A helical minibinder against an archaeal ABC transporter domain

The surface that the binder covered, on an ABC transporter domain-containing protein from a Thermoprotei archaeon, was a mosaic of helices, loops and short strands. Aromatic and aliphatic side chains lay there among many arginines and lysines, and a 92-residue minibinder met them with three helices and their connecting loops. All structures and binding effects described here were computed, and none was measured in a laboratory.

Target sequence: MIKVEDLWFGYNEEVYVLKGIDFTFNGGILTIIGPNGAGKTTLLKIIGGILKPTRGRVLIDGMDLWKLDGKARIQLRRKIVYVHEKPVLFKGTVIENVAYPLKIRGLKGRKCMEKALKFLKLMEIDYLAEEKASDLSAGQIQLVALARALAAEPKYLLLDEPTSNLDTRRERMVLNLIKHLAKKGKTIIVSSHRRKFIEISEKTLLLNEGRIQAL

Starting binder sequence: MSEKKKEELKEGLFELMEEIIELFPGDLGEYFFAIVANAVAAASQDDPELKQHEETLLDLLDEAIEYTKDEEKKKKLKEKKEKLKEIFEKVR

Backbone model:
């Protein structure tokens, strides 16, 4: 469950990007729509625990990340992955990028690489496994970043324009994957203007000039 | 920010991430990795939120320092916190 209460964010107290956001989402797929500059990325980053709200709070499973301490905070932060619209891949191969969250968790050797390869197969890019990250197209980078995010096994997946550089076939593949993940119990928030994301979502929020408008 | 500064930030943050993960594999390393990846992406786009990413990374290190009972590891984490500040200072 995600609960956003009186959420404000600004770089200073006089200029706010987000202006009193309130909503609750209990699971499945939520799509956030709105023009560029409306605050969609900022909202996702705050829900993702990357940015601290100026005012108000975000509750993930009833807990405010910024008021937890110790192991409880770490455990909550682990459940949430935010994927940037223009993600960055680390130096090395495609499979090494996808394997990194697995290695952090202590998975090693052949088992680690086999699991990373399975995530690449989900994105239909396992043929790129040995390619250098620096040689990929923007669309290929988006797919690798999504595979890497899934390898972290999040409960909450926050996707910022995840298909913006994909052709129609690959966009459909990602849409179908997102539906499958939601059915498996993941909570997914997507920023997108694509009508197909709206159509698969349990809830759609229109964000305009830092405020949510009812649909 | 110049392309040279963006590359310096990226290299510094990735090196620091690897050092922290060696000290604390698992949950803390995983979250630090996620924040570093997003901070590098933000810097690449001249995102005004970069200062806030720095603040989140410092908060994570403070949490790790508070949680660590091993005095040698705690000392190393304090050193990594200062290195993080230096990395961001170089690109301001």
């Amino acid at each position: 469950m995600i609960k956003v209460e009186d959420l404000w964010f600004g770089y200073n107290e006089e200029v706010y990007v987000l202006k009193g956001i309130d909503f609750t989402f209990n699971g499945g797929i939520l799509t956030i729509i709105g023009p560029n500059g409306a605050g969609k990325t900022t909202l996702l980053k705050i829900i993702g625990g990357i940015l601290k709200p100026t005012r108000g709070r975000v509750l993930i499973d009833g807990m405010d990340l910024w008021k937890l301490d110790g192991k409880a905070r770490i455990q909550l932060r682990r459940k949430i992955v935010y994927v940037h619209e223009k993600p960055v891949l680390f130096k090395g191969t495609v499979i090494e990028n996808v394997a990194y969250p697995l290695k952090i968790r202590g998975l090693k050797g052949r088992k680690c690489m086999e699991k990373a390869l399975k995530f690449l197969k989900l994105m239909e890019i396992d043929y790129l496994a040995e390619e250098k990250a620096s040689d990929l197209s923007a669309g290929q980078i988006q797919l690798v970043a999504l595979a890497r995010a899934l390898a972290a096994e999040p409960k909450y997946l926050l996707l910022d324009e995840p298909t913006s550089n994909l052709d129609t076939r690959r966009e459909r593949m990602v849409l179908n994957l997102i539906k499958h993940l939601a059915k498996k119990g993941k909570t997914i928030i997507v920023s997108s203007h694509r009508r197909k994301f709206i159509e698969i979502s349990e809830k759609t929020l229109l964000l305009n000039e830092g405020r949510i408008q009812a649909l | 920010m110049s392309e040279k500064k963006k590359e310096e930030l990226k290299e510094g943050l990735f090196e620091l991430m690897e050092e922290i993960i060696e000290l604390f594999p698992g949950d803390l390393g995983e979250y630090f990795f996620a924040i570093v990846a997003n901070a590098v992406a933000a810097a690449s786009q001249d995102d005004p939120e970069l200062k806030q990413h720095e603040e989140t990374l410092l908060d994570l290190l403070d949490e790790a320092i508070e949680y660590t009972k091993d005095e040698e590891k705690k000392k190393k984490l304090k050193e990594k916190k200062e290195k993080l500040k230096e990395i961001f200072e170089k690109v301001r």

The binder's first helix lay against target F90, Y100 and I104. Its second ran from target R78 and R105 toward H84 and K86, the following loop reached target Y11 and K45, and the third helix passed from target I50 to R73. Each mutant carried one swap and was compared with the current lead, initially the starting design.

Y31→F was predicted to make binding weaker. In the binder's second helix, Y31 had rested against target R77 and hydrogen-bonded to the backbone of target G49. Phenylalanine kept the ring without the hydroxyl, and the mutant could not be placed reliably on the target. The hydroxyl probably helped to anchor the helix.

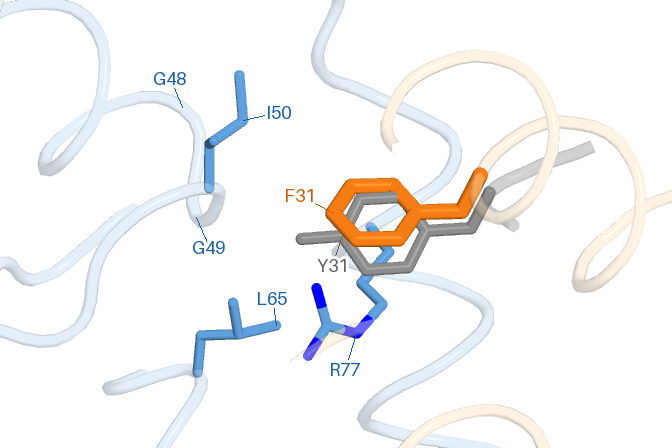
Binder Y31→F near target G49, I50 and R77, with the old side chain in gray, the new one in orange and target residues in blue. Only one of the repeated predictions is pictured each time, with dashes for its possible hydrogen bonds; only those that persist from model to model count as bonds in the text.

According to the prediction, V36→H left the binder no better or worse at holding the target. V36, also in the second helix, had made no lasting contact. Histidine reached the ring of target F90, while binder Y67 lost touch with target G70. The added contact brought no net benefit, and the swap was not kept.

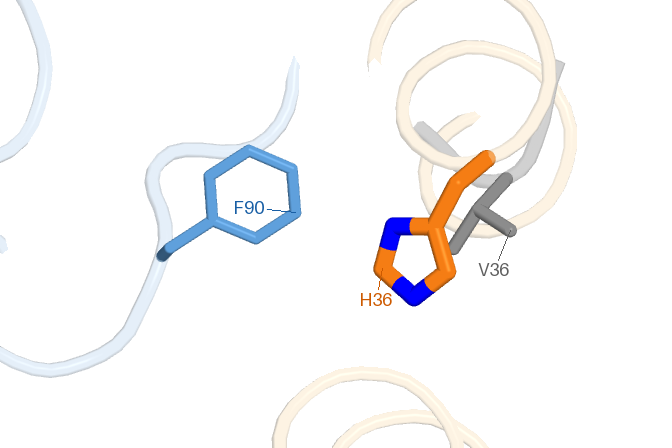
Binder V36→H beside target F90.

Q45→E left the computed affinity about as it was. At the end of the second helix, binder Q45 had leaned on target K86, and glutamate added a salt bridge to that contact. An exposed ion pair often gains little over the hydration it replaces, which may explain why the lead stood.

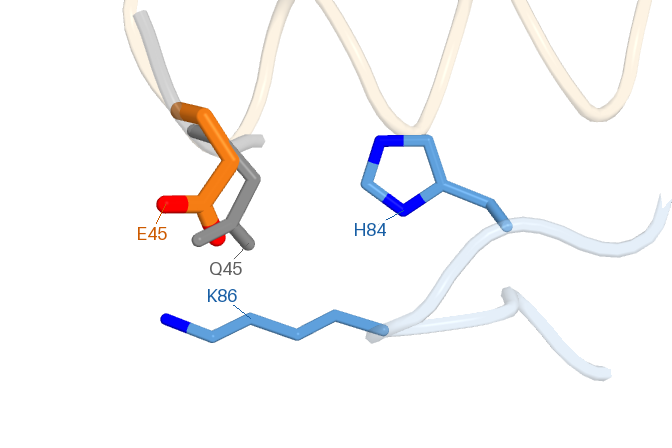
Binder Q45→E with target H84 and K86.

For N38→L, modelled binding was essentially unchanged from the current lead. Binder N38, midway along the second helix, had sat against target I50 and Y82. Leucine also reached target K45 and H84, but the binder shifted. Its first helix gained contacts with target V88 and K91 and lost others with Y100 and I104, and binder E30 lost its salt bridge to target R105. Gains and losses apparently cancelled.

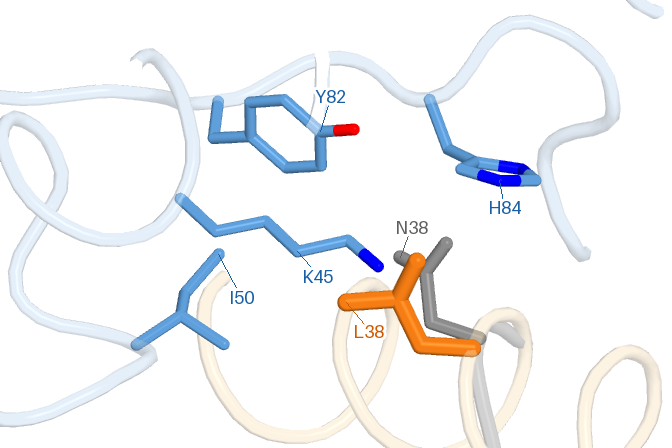
Binder N38→L among target K45, I50, Y82 and H84, with the old binder laid onto the new pose.

N38→H roughly matched the current lead in predicted binding. Histidine preserved the contacts with target I50 and Y82 and added H84. However, binder A41 lost its own contact with H84, and binder T56 lost its hydrogen bond to the backbone of target I50. The site seemed to accept a medium-sized side chain, polar or not, without rewarding it.

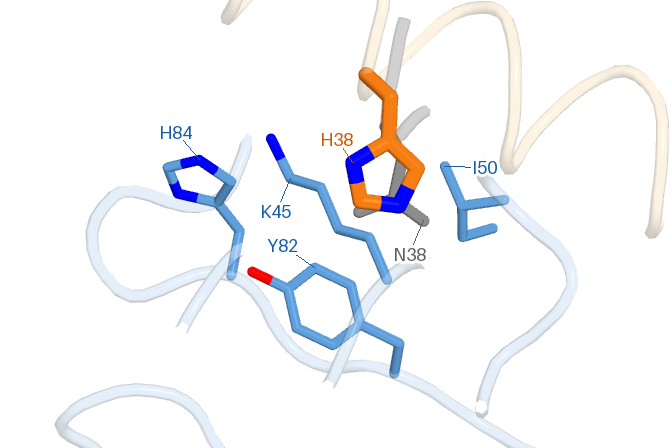
Binder N38→H among target K45, I50, Y82 and H84.

On the prediction for T56→F, binding would be weaker. In the binder's third helix, T56 had both nestled against target I50 and hydrogen-bonded to its backbone. The mutant yielded no dependable model of the complex. Phenylalanine could not supply that bond, and its ring was probably too large for so close an approach.

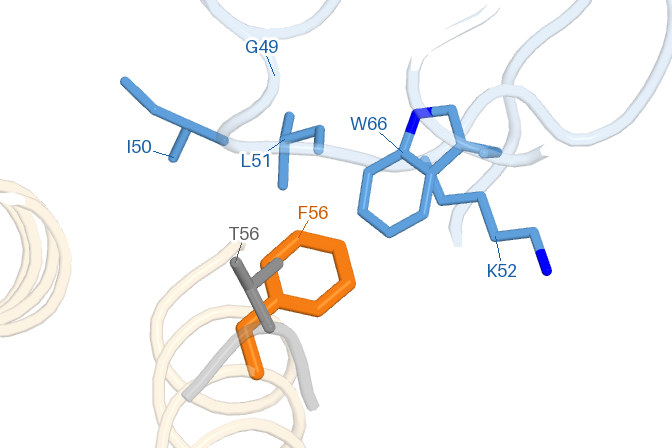
Binder T56→F beside the target loop from G49 to K52, and W66.

N38→W made the binder worse at holding the target, according to the calculation. Where asparagine had fitted against target I50 and Y82, tryptophan left the binder's position uncertain. Since leucine and histidine had been tolerated, the likeliest reading was that the indole exceeded the available room.

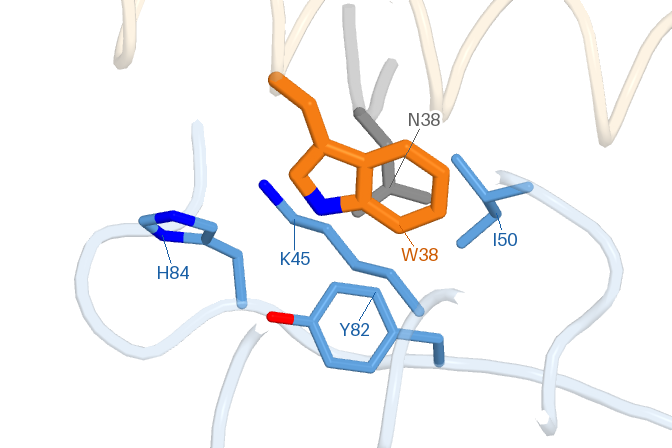
Binder N38→W among target K45, I50, Y82 and H84.

E49→N improved the predicted affinity. In the loop before the binder's third helix, E49 had hydrogen-bonded to target Y11 and T42 and formed a salt bridge with target K45. Asparagine gave these up but stayed against target Y11 and L51. Nearby, binder Q52 gained a hydrogen bond to the backbone of Y11, and binder H53 came to rest on L51. The shorter, neutral side chain may have let this stretch settle closer, outweighing the lost polar bonds. This mutant became the current lead.

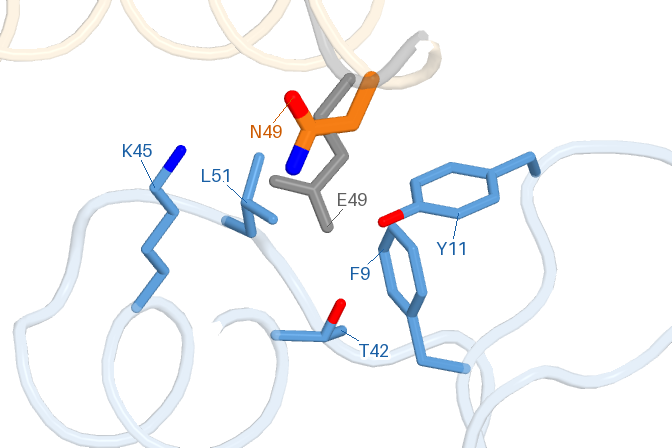
Binder E49→N with target F9, Y11, T42, K45 and L51.

When V36→H was made on the new lead, computed binding was greatly weakened. Histidine, replacing a valine with no stable partner, now only grazed target F90. Binder K10 lost contact with target V88, and the hydrogen bonds from binder Y31 and Q52 to the target backbone disappeared. The swap had been neutral before, so its effect apparently depended on how the rest of the binder was seated. It was discarded.

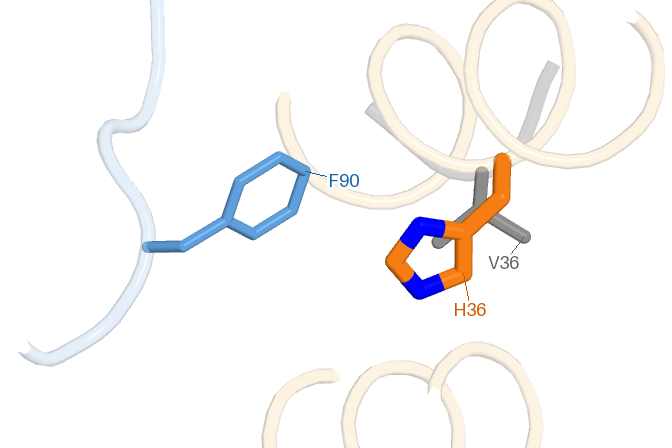
Binder V36→H, in the design carrying N49, beside target F90.

T56→N fell far short of the current lead in the prediction. The threonine had gripped target I50 through both a backbone hydrogen bond and nonpolar contact, and without it no convincing complex emerged. Asparagine can donate hydrogen bonds, but it has a different reach, lacks a methyl group and sits poorly in helices. Together with the phenylalanine result, this suggested a need for threonine's particular compact geometry.

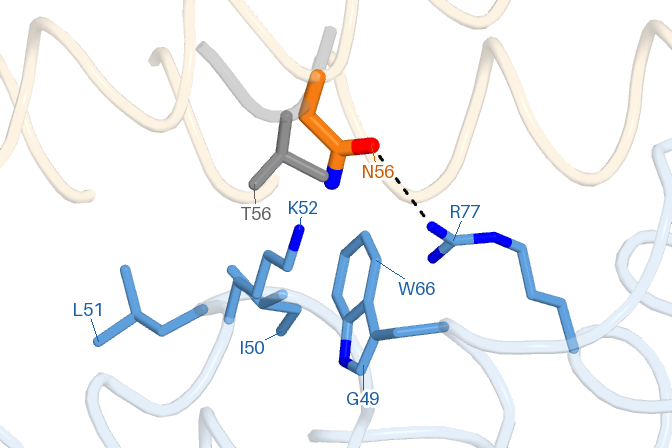
Binder T56→N near the target loop from G49 to K52, W66 and R77.

E30→A was expected to make binding weaker. Early in the second helix, binder E30 had formed salt bridges with target R78 and R105 and lain against I104. Alanine merely brushed I104 and R105, and binder G26 lost its backbone hydrogen bond to I104. New salt bridges from binder D27 to target R105 and from binder D59 to target R73 evidently did not replace a carboxylate held between the arginines.

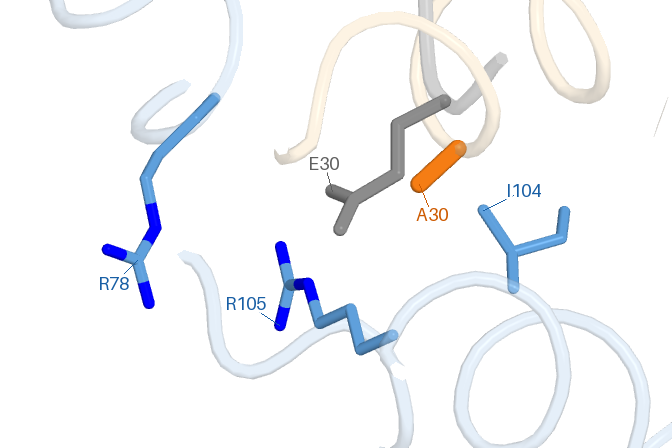
Binder E30→A with target R78, I104 and R105.

By the prediction, A34→E made the binder much better at holding the target. One helical turn beyond E30, binder A34 had scarcely reached target R77. Glutamate spanned the gap and formed a salt bridge, although E30 lost some close contact with target I104 and R105. Unlike the acid tried at position 45, this one lay within the interface, beside Y31, where pairing an arginine was plausibly worth more. The mutant, carrying E49→N + A34→E, became the current lead.

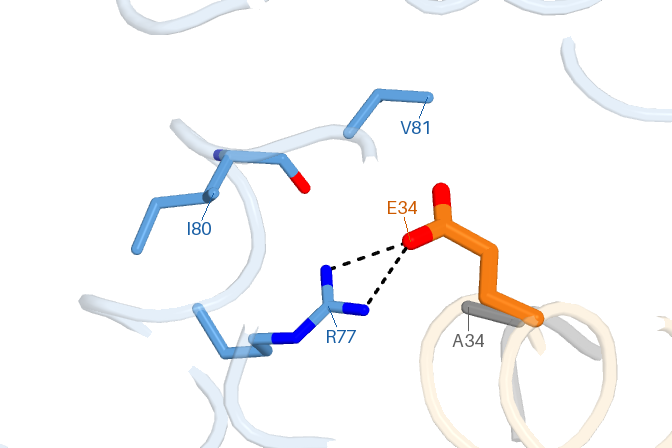
Binder A34→E with target R77, I80 and V81.

G26→F sharply reduced the modelled affinity. In the loop between the binder's first two helices, G26 had made a backbone-to-backbone hydrogen bond with target I104. Phenylalanine lay against I104 and R105 instead, while binder E34 lost its salt bridge and binder Y31 lost contacts with target G49 and I74. Glycine permits turns that other residues resist, so the swap probably distorted the loop and unseated the following helix.

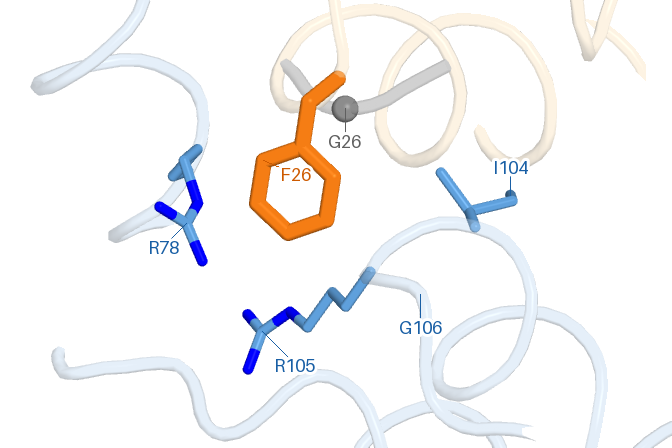
Binder G26→F with target R78, I104, R105 and G106.

With I21→L, predicted binding dropped far below that of the current lead. In the binder's first helix, leucine touched target Y100 and I104 just as isoleucine had. Farther away, binder I35 gained contact with target I50, and binder L60 and Y67 parted from target I74. The altered branching may have disturbed how the helices sat together, but the contacts did not explain so large a loss.

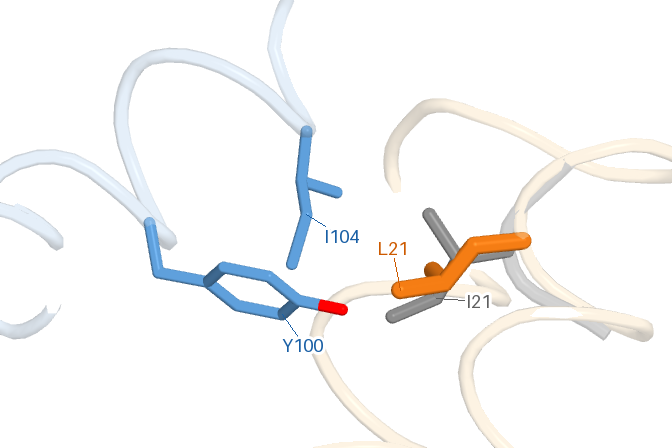
Binder I21→L against target Y100 and I104.

F33→V underperformed the current lead by a wide margin in the calculation. From the second helix, binder F33 had spread across target F90, Y100, I104 and R148. Valine no longer reached R148. The first helix picked up contacts, but binder Y31 lost its hydrogen bond to target G49 and binder E34 its salt bridge to target R77. The large ring seemed to fill this hydrophobic patch and hold its neighbours in register.

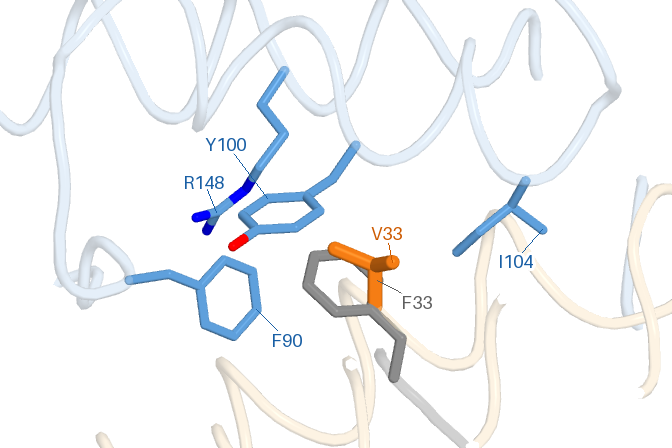
Binder F33→V among target F90, Y100, I104 and R148.

On the prediction for E63→D, binding would be weaker. In the binder's third helix, aspartate retained the glutamate's contact with target G70 and its salt bridge to target R73, and only the contact between binder Y31 and target G49 was lost. Shorter reach or aspartate's poorer fit in a helix might have been responsible, but the contacts offered little explanation.

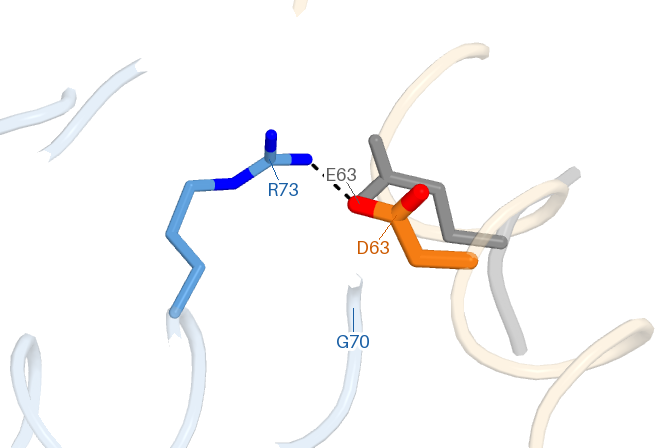
Binder E63→D with target G70 and R73.

The best design overall was therefore E49→N + A34→E. It was predicted to bind far better than the starting design, and its interface was modelled with confidence.

Final binder sequence: MSEKKKEELKEGLFELMEEIIELFPGDLGEYFFEIVANAVAAASQDDPNLKQHEETLLDLLDEAIEYTKDEEKKKKLKEKKEKLKEIFEKVR

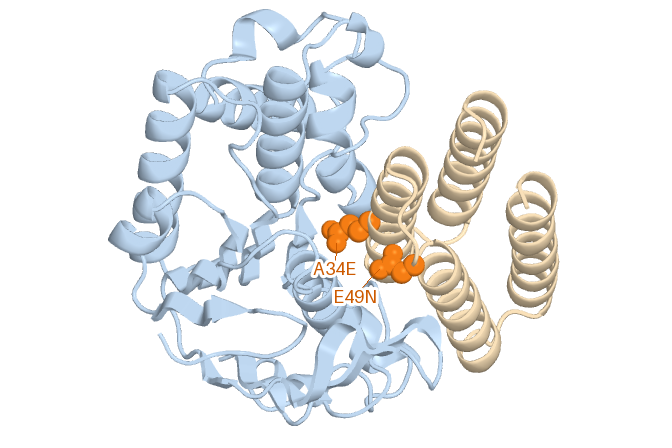
The final complex, with the target in pale blue, the binder in pale orange and the side chains changed from the start, E34 and N49, as orange spheres.

For this target, the predictions favored acids that could reach its arginine cluster: glutamate at binder position 34 for target R77, and at 30 for R78 and R105. Glutamate was also preferred to aspartate at 63, facing target R73. Charge was not rewarded everywhere, since an acid opposite target K86 added nothing and neutral asparagine did better than glutamate at binder position 49, beside target Y11 and L51.

The models also favored phenylalanine at binder position 33 and isoleucine at 21 on the hydrophobic patch around target Y100 and I104, along with hydrogen bonds to the target backbone from binder Y31, T56 and G26. They argued against extra bulk at binder positions 26 and 56, tryptophan at 38, and histidine at 36. Even swaps that kept the kind of side chain, as at 21 and 63, were predicted to cost affinity, so shape and reach appeared to matter alongside chemistry.